The target offers a binder two different chemical surfaces. One is a strand, Asp62 to Leu66, running into a loop at Ser67: its backbone can pair with another strand, while its side chains alternate between acidic and greasy. Beside it lie helices that mix greasy residues such as Tyr56 and Ile57 with charged ones such as Lys84, Glu88 and Lys91. A binder has to satisfy the backbone, cover the grease and place each charge opposite its partner.

The target is damage-inducible protein DinB from Flavobacteriaceae, and the binder is a 79-residue minibinder. Every verdict on binding here is read from a computed model of the interface, and the structures are modelled too; nothing is measured.

Target sequence: MDTLKNLREELTAEYITTQNFLEGFPTNKNDYAPHSKSMKLGSLTNHILDIFGWPYIILNTDFIDLSSDYKPIIGEDKKSLQDKLDSEFNKSITALEEAKEEDLEPQWSIRKDGIKLMEWSKYGAMRQGLNQITHHRAQLGVYFRLLDIPVPGSYGPSADTTTT
Starting binder, the first parent sequence: SMDLSVVEVDGKFILRMEDPFIMAAGFKSPKALKDFLFYLLEKGIVDKEDVRSLIDSLKDEGRAKELKKELEELVEEYS

Here is the predicted structure of the unmutated complex.
Amino acid sequence: MDTLKNLREELTAEYITTQNFLEGFPTNKNDYAPHSKSMKLGSLTNHILDIFGWPYIILNTDFIDLSSDYKPIIGEDKKSLQDKLDSEFNKSITALEEAKEEDLEPQWSIRKDGIKLMEWSKYGAMRQGLNQITHHRAQLGVYFRLLDIPVPGSYGPSADTTTT
Amino acid sequence: SMDLSVVEVDGKFILRMEDPFIMAAGFKSPKALKDFLFYLLEKGIVDKEDVRSLIDSLKDEGRAKELKKELEELVEEYS
Repeated sequence: MDTLKNLREELTAEYITTQNFLEGFPTNKNDYAPHSKSMKLGSLTNHILDIFGWPYIILNTDFIDLSSDYKPIIGEDKKSLQDKLDSEFNKSITALEEAKEEDLEPQWSIRKDGIKLMEWSKYGAMRQGLNQITHHRAQLGVYFRLLDIPVPGSYGPSADTTTT
Repeated sequence: SMDLSVVEVDGKFILRMEDPFIMAAGFKSPKALKDFLFYLLEKGIVDKEDVRSLIDSLKDEGRAKELKKELEELVEEYS
């Protein structure tokens, strides 16, 4: 079993689970946050979806350097979020299908205003992305609970999926 | 519009996006840089005129010539 195959399978499983979350994404709640220091629902969701595109970016670059003032493009409704997820996922899965195992070995870095913040192998950078998907989607599940939206299962059933 | 520029450092291309500084990325090949600019065009972050200005700024020699050729193809293909 090769590393690229494992990455594709893991990303695909996360994509399917994330699709299930987007099916429940609420109308006109983008500005909702459970606390003034918490991310807004729309920002949190868009961040999760952006990460699905990270394998493509990591494979296609040697580093990314972002301005402190960088503001990503956001989707605002369920349809645009679903389209964004599909677009980011498809670019990444295609890149992983075309890659070779040695493509995962080079170092890759994220920088801020010219200062290197983190560096990993390209594999390690992709592991960071996959970890962040699970981390932030757990937050999204809490937001759904607070908004009385059914929460899909992740890595097992949820209270909303076990009643069958 | 976006101010795009490219410099070569240690055999790699560094694409910069400014006015003000937005991002930079490093690439090992002209094709990788072309594919990334296509991605940015699709997302509306840059437009064809930004890419044309970049093309005009590149030297017509060495590895910059290869990049220029790739970016000219990008502009012709993107509509």

The starting binder lays its strand 3 along the target's strand, with backbone hydrogen bonds from Ile22, Ala24 and Gly26. Its helix 1 covers the target's helices, using Phe36 and Tyr39 for packing and Glu42 and Lys43 for salt bridges.

## Candidate 1: position 24

What happens with valine in place of Ala24, in the middle of the binder's strand 3? Predicted binding is reduced, so the parent sequence stays. Ala24 pairs backbone to backbone with the target's Asp65. With valine, the model settles on no reliable arrangement, and the contacts do not explain why.

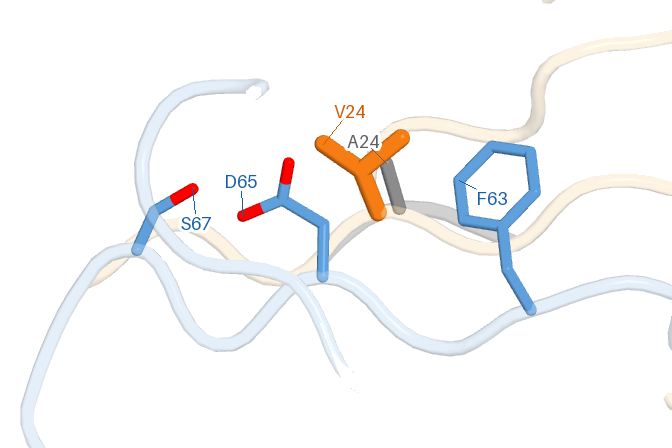
Valine in place of Ala24, with the old side chain gray, the new one orange and the target's Phe63, Asp65 and Ser67 blue. Each close-up shows one of several predicted models, with close polar atoms joined by dashes; the text goes by what most predictions agree on, which may be fewer bonds.

## Candidate 2: positions 26 and 28

Can the end of strand 3 take serine in place of Gly26 together with aspartate in place of Lys28, in the loop that follows? The pair is predicted to weaken binding greatly, and the parent sequence is kept. Gly26 makes backbone hydrogen bonds to the target's Asp62 and Phe63, while Lys28 sits loosely near the target's Asp62 and Asp103. No trustworthy pose replaces these contacts. An aspartate near two acids probably invites repulsion, but the two replacements cannot be separated.

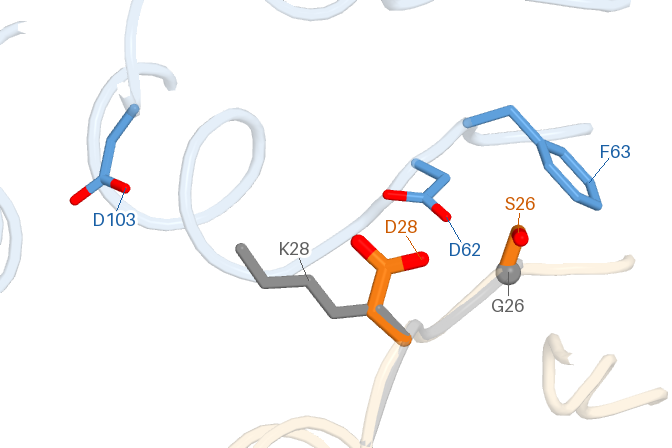
Serine in place of Gly26 and aspartate in place of Lys28, laid onto the earlier design's pose, with the target's Asp62, Phe63 and Asp103.

## Candidate 3: positions 27 and 28

What if leucine goes in place of Phe27, the last residue of strand 3, and arginine in place of Lys28? Together they are computed to be strongly unfavorable, and the parent sequence remains. Phe27 packs against the target's Asn60 and Thr61, and the model gives no dependable view of what leucine does instead. Arginine keeps the positive charge of Lys28, so charge offers no obvious reason for the loss.

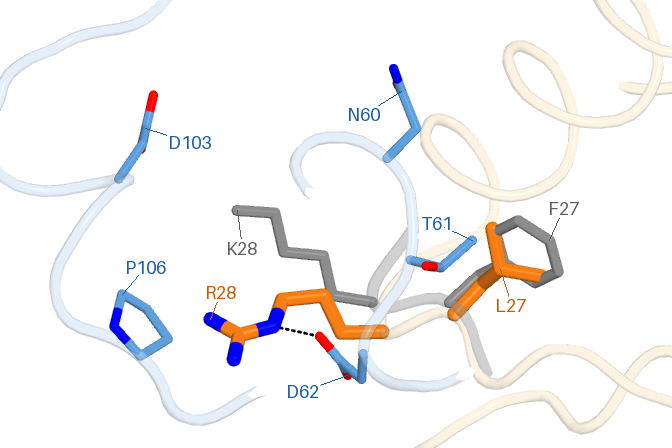
Leucine in place of Phe27 and arginine in place of Lys28, with the target's Asn60, Thr61, Asp62, Asp103 and Pro106.

## Candidate 4: positions 22 and 24

How does strand 3 respond to threonine in place of Ile22 plus valine in place of Ala24? Predicted binding is greatly reduced; the parent sequence does not change. Ile22 pairs through its backbone with the target's Ser67 and packs on the target's Tyr70, and Ala24 pairs with the target's Asp65. The new interface cannot be modelled with confidence. Valine at 24 is already unfavorable alone, but this pair does not show how much threonine adds.

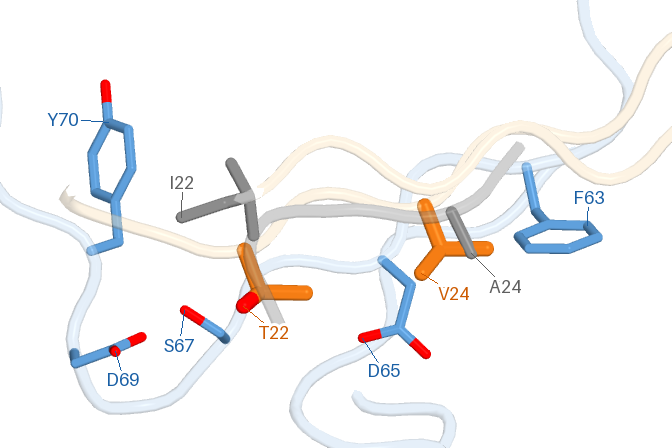
Threonine in place of Ile22 and valine in place of Ala24, with the target's Phe63, Asp65, Ser67, Asp69 and Tyr70.

## Candidate 5: positions 42 and 45

Does the far end of helix 1 tolerate asparagine in place of Glu42, with alanine in place of Ile45 in the loop beyond? The pair is predicted to weaken binding by a wide margin, and the parent sequence stands. Glu42 forms a salt bridge with the target's Lys91, and Ile45 packs on the target's Ile73. Asparagine has no charge to offer the lysine, which may account for part of the loss; alanine's share is unknown.

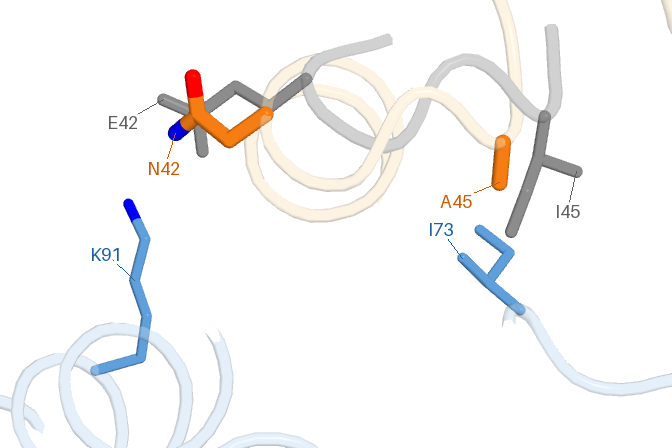
Asparagine in place of Glu42 and alanine in place of Ile45, with the target's Ile73 and Lys91.

## Candidate 6: positions 21 and 27

What do tyrosine in place of Phe21, in the loop before strand 3, and isoleucine in place of Phe27 do together? Predicted binding is improved, and this candidate becomes the parent sequence. Phe21 packs on the target's Asp65, Leu66 and Ser67. Tyr21 keeps the backbone hydrogen bond to Ser67 and adds one to Asp65, a polar partner that suits its hydroxyl. Ile27 still packs on the target's Thr61 but no longer on Asn60. Elsewhere, the binder's Lys43 gains a salt bridge with the target's Asp50. The credit cannot be divided between the replacements.

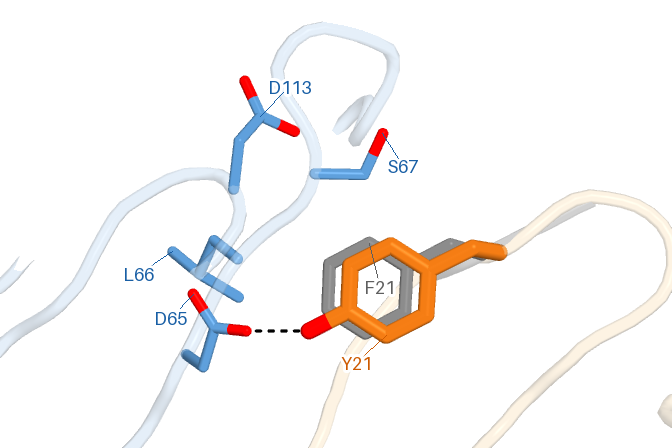
Tyrosine in place of Phe21, with the target's Asp65, Leu66, Ser67 and Asp113.

## Candidate 7: position 24

Is threonine in place of Ala24 any easier to accept than valine? Alone, it is computed to be strongly unfavorable, and the parent sequence stays. Ala24 still offers its backbone pairing with the target's Asp65, but the threonine version yields no pose worth reading, so its contacts leave the loss unexplained.

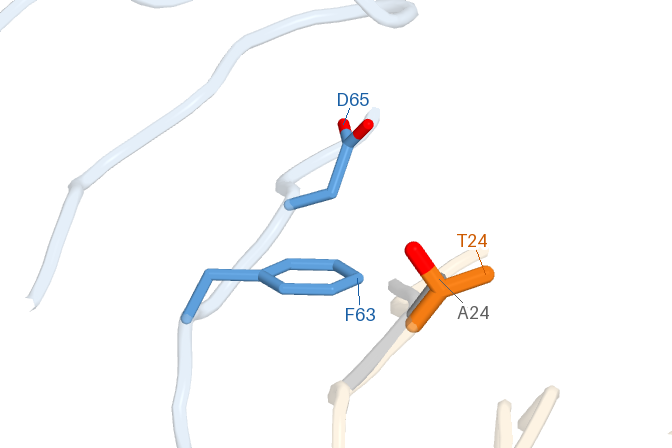
Threonine in place of Ala24, with the target's Phe63 and Asp65.

## Candidate 8: position 43

How much rests on the side chain at 43, shown by alanine in place of Lys43 on helix 1? The replacement is predicted to weaken binding greatly, so the parent sequence is retained. Lys43 forms salt bridges with the target's Asp50 and Glu88, despite lying near the like-charged Lys84. Alanine can form neither bridge, which likely explains the drop, though its own pose is uncertain.

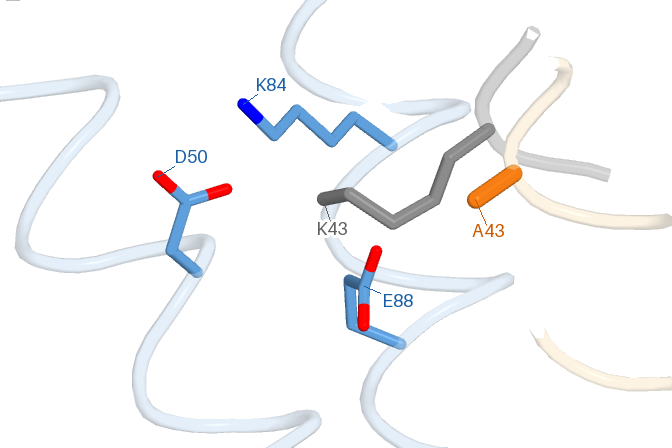
Alanine in place of Lys43, with the target's Asp50, Lys84 and Glu88.

## Candidate 9: positions 24 and 32

Does threonine in place of Ala24 fare differently when lysine also goes in place of Ala32 on helix 1? This time predicted binding is improved, and the pair enters the parent sequence. Thr24 keeps the backbone pairing with the target's Asp65 and packs on the target's Phe63. Lys32 hydrogen-bonds to the backbone of the target's Leu59, where alanine has little contact, though it sits near the like-charged Lys122. Since threonine alone does badly, Lys32 appears to make the difference in this setting; lysine without threonine is untested.

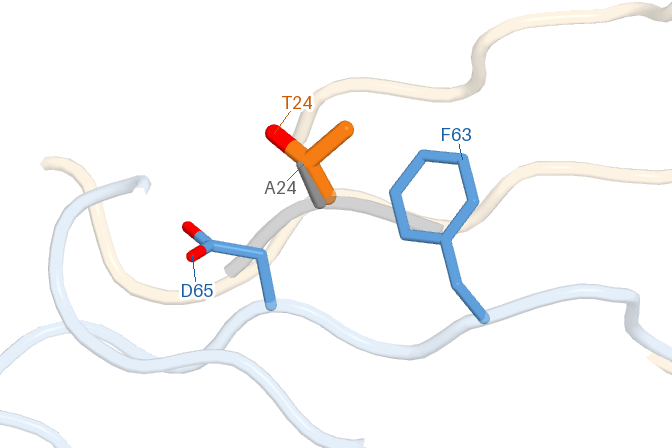
Threonine in place of Ala24, with the target's Phe63 and Asp65.

## Candidate 10: position 21

What does the hydroxyl of Tyr21 contribute, judged by phenylalanine in its place? Predicted binding is greatly reduced, and the parent sequence keeps its tyrosine. Tyr21 hydrogen-bonds to the target's Asp65 and, through its backbone, to Ser67. Phe21 loses both and packs on the target's Tyr70 instead. Phenylalanine keeps the ring but cannot make the side-chain hydrogen bond, a probable cause of the loss.

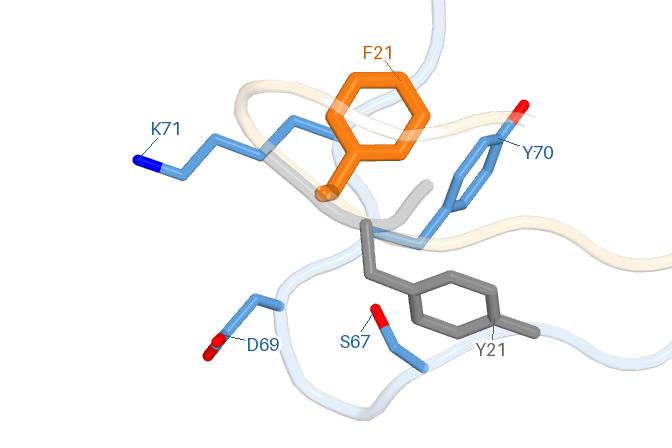
Phenylalanine in place of Tyr21, the old binder laid onto the new pose, with the target's Ser67, Asp69, Tyr70 and Lys71.

## Candidate 11: positions 12 and 36

Could greasier and smaller side chains serve, with isoleucine in place of Lys12 on strand 2 and valine in place of Phe36 on helix 1? The combination is computed to be unfavorable, and the parent sequence holds. Lys12 forms a salt bridge with the target's Asp62; Ile12 finds no lasting contact. Phe36 packs on the target's Ile57, Thr61 and Ile64, whereas Val36 reaches only Asn60. Lost charge and lost size may both matter, in unknown proportion.

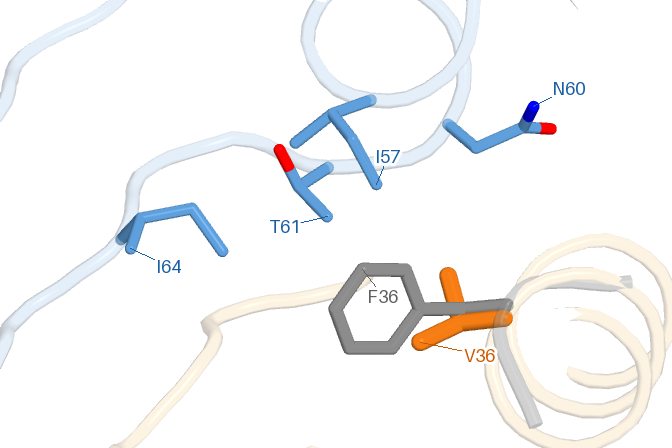
Valine in place of Phe36, with the target's Ile57, Asn60, Thr61 and Ile64.

## Candidate 12: position 35

What follows from asparagine in place of Asp35, near the start of helix 1? It is predicted to strengthen binding by a large margin and joins the parent sequence. Both residues make a backbone hydrogen bond to the target's Tyr56. Asn35 also hydrogen-bonds to and packs on the target's Asn60, even as Lys32 loses its bond to Leu59. A neutral amide may simply suit this polar, uncharged neighbor better than a carboxylate.

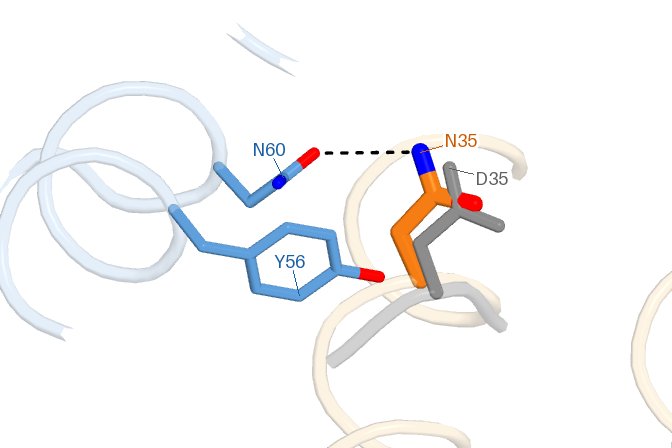
Asparagine in place of Asp35, with the target's Tyr56 and Asn60.

## Candidate 13: position 22

Does strand 3 need a greasy residue here, or will threonine in place of Ile22 do? Predicted binding is essentially unchanged, and the parent sequence keeps isoleucine. The backbone pairing with the target's Ser67 survives, but the packing on Tyr70 goes. Meanwhile Tyr21 gives up its contacts with the target's Asp65 and Ser67 for packing on Asp69 and Tyr70. Retained backbone pairing may help cushion the change.

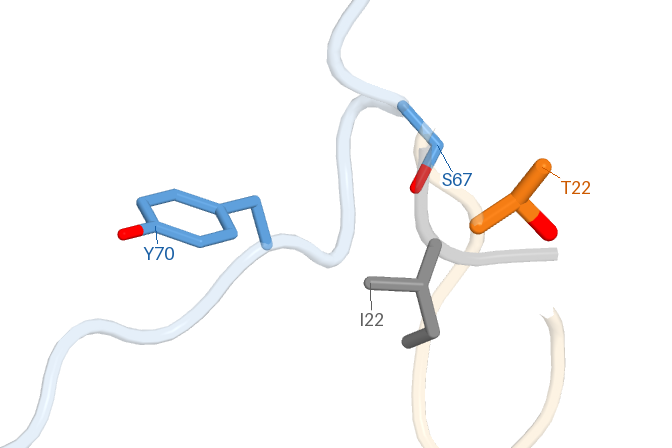
Threonine in place of Ile22, with the target's Ser67 and Tyr70.

## Candidate 14: positions 21 and 24

What if phenylalanine goes in place of Tyr21 while lysine goes in place of Thr24? Predicted binding is reduced, leaving the parent sequence as it is. Phe21 again trades the hydrogen bonds to the target's Asp65 and Ser67 for packing, now on Asp69 and Tyr70. Lys24 keeps its backbone pairing with Asp65 but loses Thr24's packing on Phe63. The loss of tyrosine's hydroxyl plausibly contributes; lysine's own effect is not isolated.

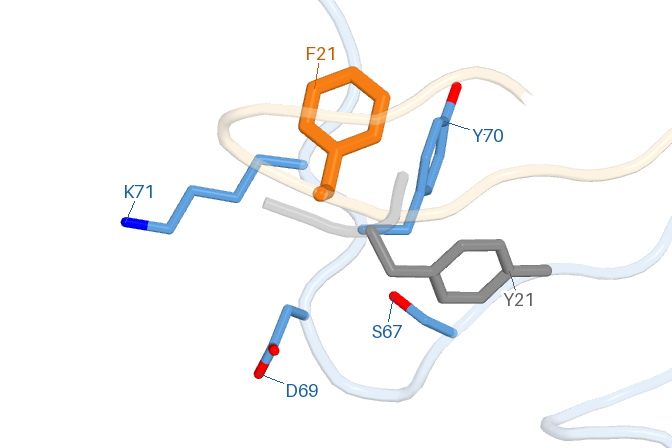
Phenylalanine in place of Tyr21, the old binder laid onto the new pose, with the target's Ser67, Asp69, Tyr70 and Lys71.

## Candidate 15: positions 22 and 45

Can methionine in place of Ile45 add something to threonine in place of Ile22? The pair leaves predicted binding about where it was, and the parent sequence is not replaced. Met45 packs on the target's Ile73, which Ile45 only grazes in this parent. Thr22 keeps its backbone pairing with Ser67, and Tyr21 shifts toward Asp69 and Tyr70 as it does with threonine alone. The extra greasy contact brings no visible gain.

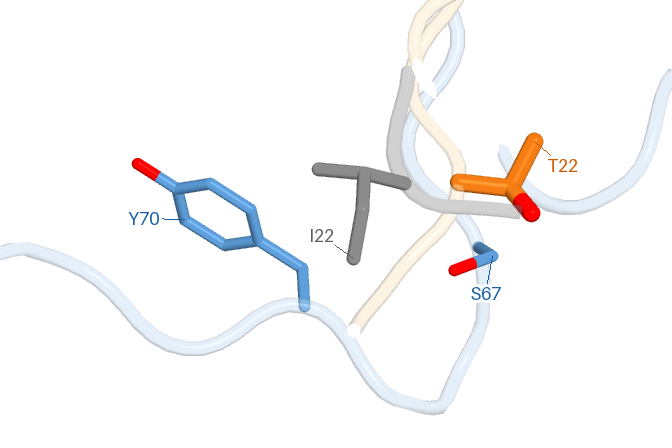
Threonine in place of Ile22, with the target's Ser67 and Tyr70.

## Candidate 16: positions 31 and 61

Do arginine in place of Lys31 on helix 1 and lysine in place of Glu61 in a distant loop matter? Predicted binding is unchanged, and the parent sequence continues. None of these side chains, old or new, holds a steady contact with the target, which fits the flat result.

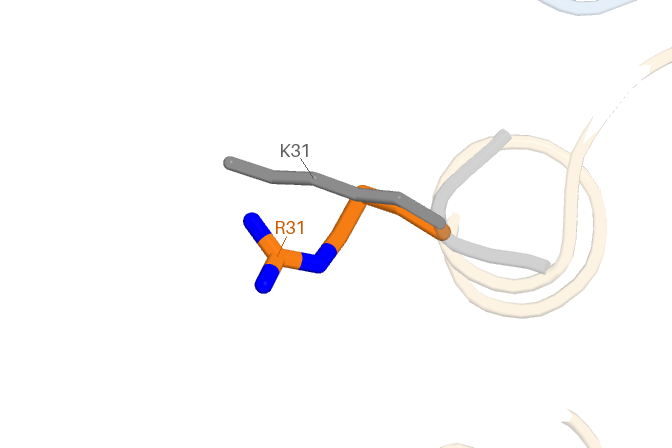
Arginine in place of Lys31, with no target residue close enough to be drawn.

## Candidate 17: position 21

Would a small hydroxyl be enough, with serine in place of Tyr21? It is predicted to weaken binding, so tyrosine remains in the parent sequence. Ser21 touches the target's Tyr70 but loses the hydrogen bonds to Asp65 and Ser67. Serine has a hydroxyl but no ring and much less reach, so polarity alone seems insufficient.

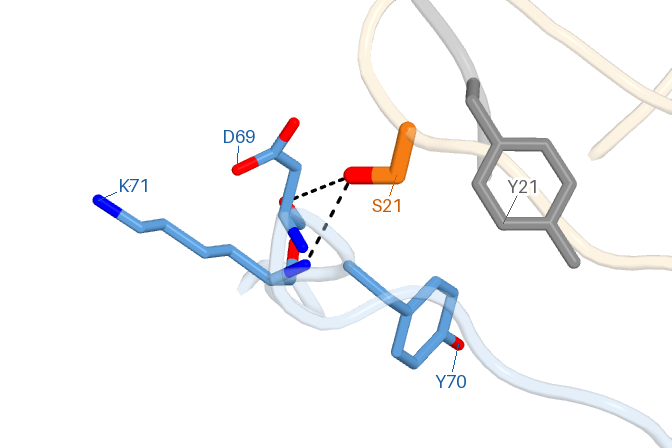
Serine in place of Tyr21, the old binder laid onto the new pose, with the target's Asp69, Tyr70 and Lys71.

## Candidate 18: position 27

How much side chain does the end of strand 3 need, tested by alanine in place of Ile27? Predicted binding holds steady, and the parent sequence keeps isoleucine. Ile27 packs on the target's Thr61; Ala27 only brushes Asn60. The binder's Met23 also moves its packing from Ile64 to Tyr70. The small contact at 27 appears dispensable here.

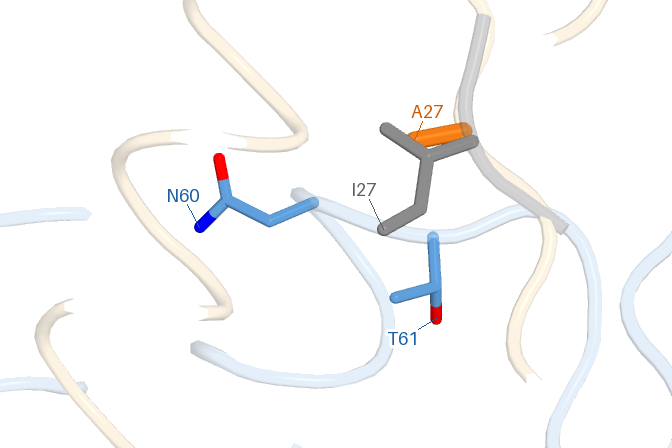
Alanine in place of Ile27, with the target's Asn60 and Thr61.

## What this target wants from a binder

The best design overall is the parent sequence set by candidate 12, carrying Tyr21, Thr24, Ile27, Lys32 and Asn35. It is predicted to bind far better than the starting binder.

Final binder: SMDLSVVEVDGKFILRMEDPYIMTAGIKSPKKLKNFLFYLLEKGIVDKEDVRSLIDSLKDEGRAKELKKELEELVEEYS

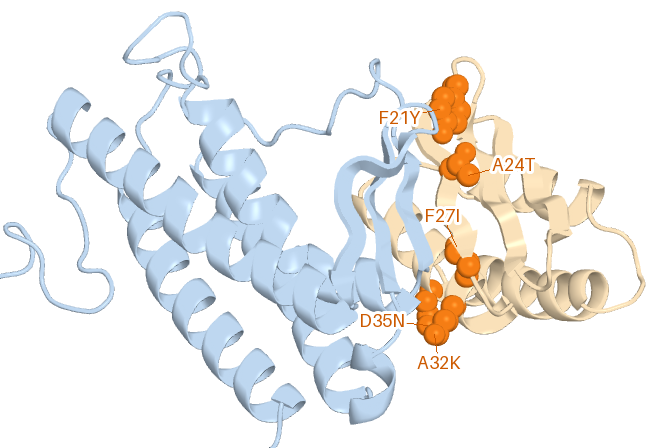
The whole final complex, target pale blue and binder pale orange, with the side chains that differ from the start as orange spheres.

Along the target's strand, the predictions favor a binder strand that keeps its backbone pairing at 22, 24 and 26. Position 22 accepts isoleucine or threonine. Position 24 favors threonine when Lys32 is present, while valine is unfavorable. Glycine at 26 is the safe choice, though serine is tested only alongside a charge reversal at 28.

At 21, tyrosine is favored: phenylalanine lacks the hydroxyl, serine lacks the ring, and both do worse as single replacements. Position 27 needs little, since alanine matches isoleucine.

On helix 1, asparagine at 35 suits the target's Asn60, and Lys43 should stay to meet Asp50 and Glu88. Keeping Glu42 opposite Lys91, Lys12 opposite Asp62 and a large aromatic at 36 is also favored, with less certainty, because those positions change only in pairs. Best avoided are lost charge partners and, probably, new acids near Asp62 and Asp103. Positions 31 and 61, away from the target, offer little to gain.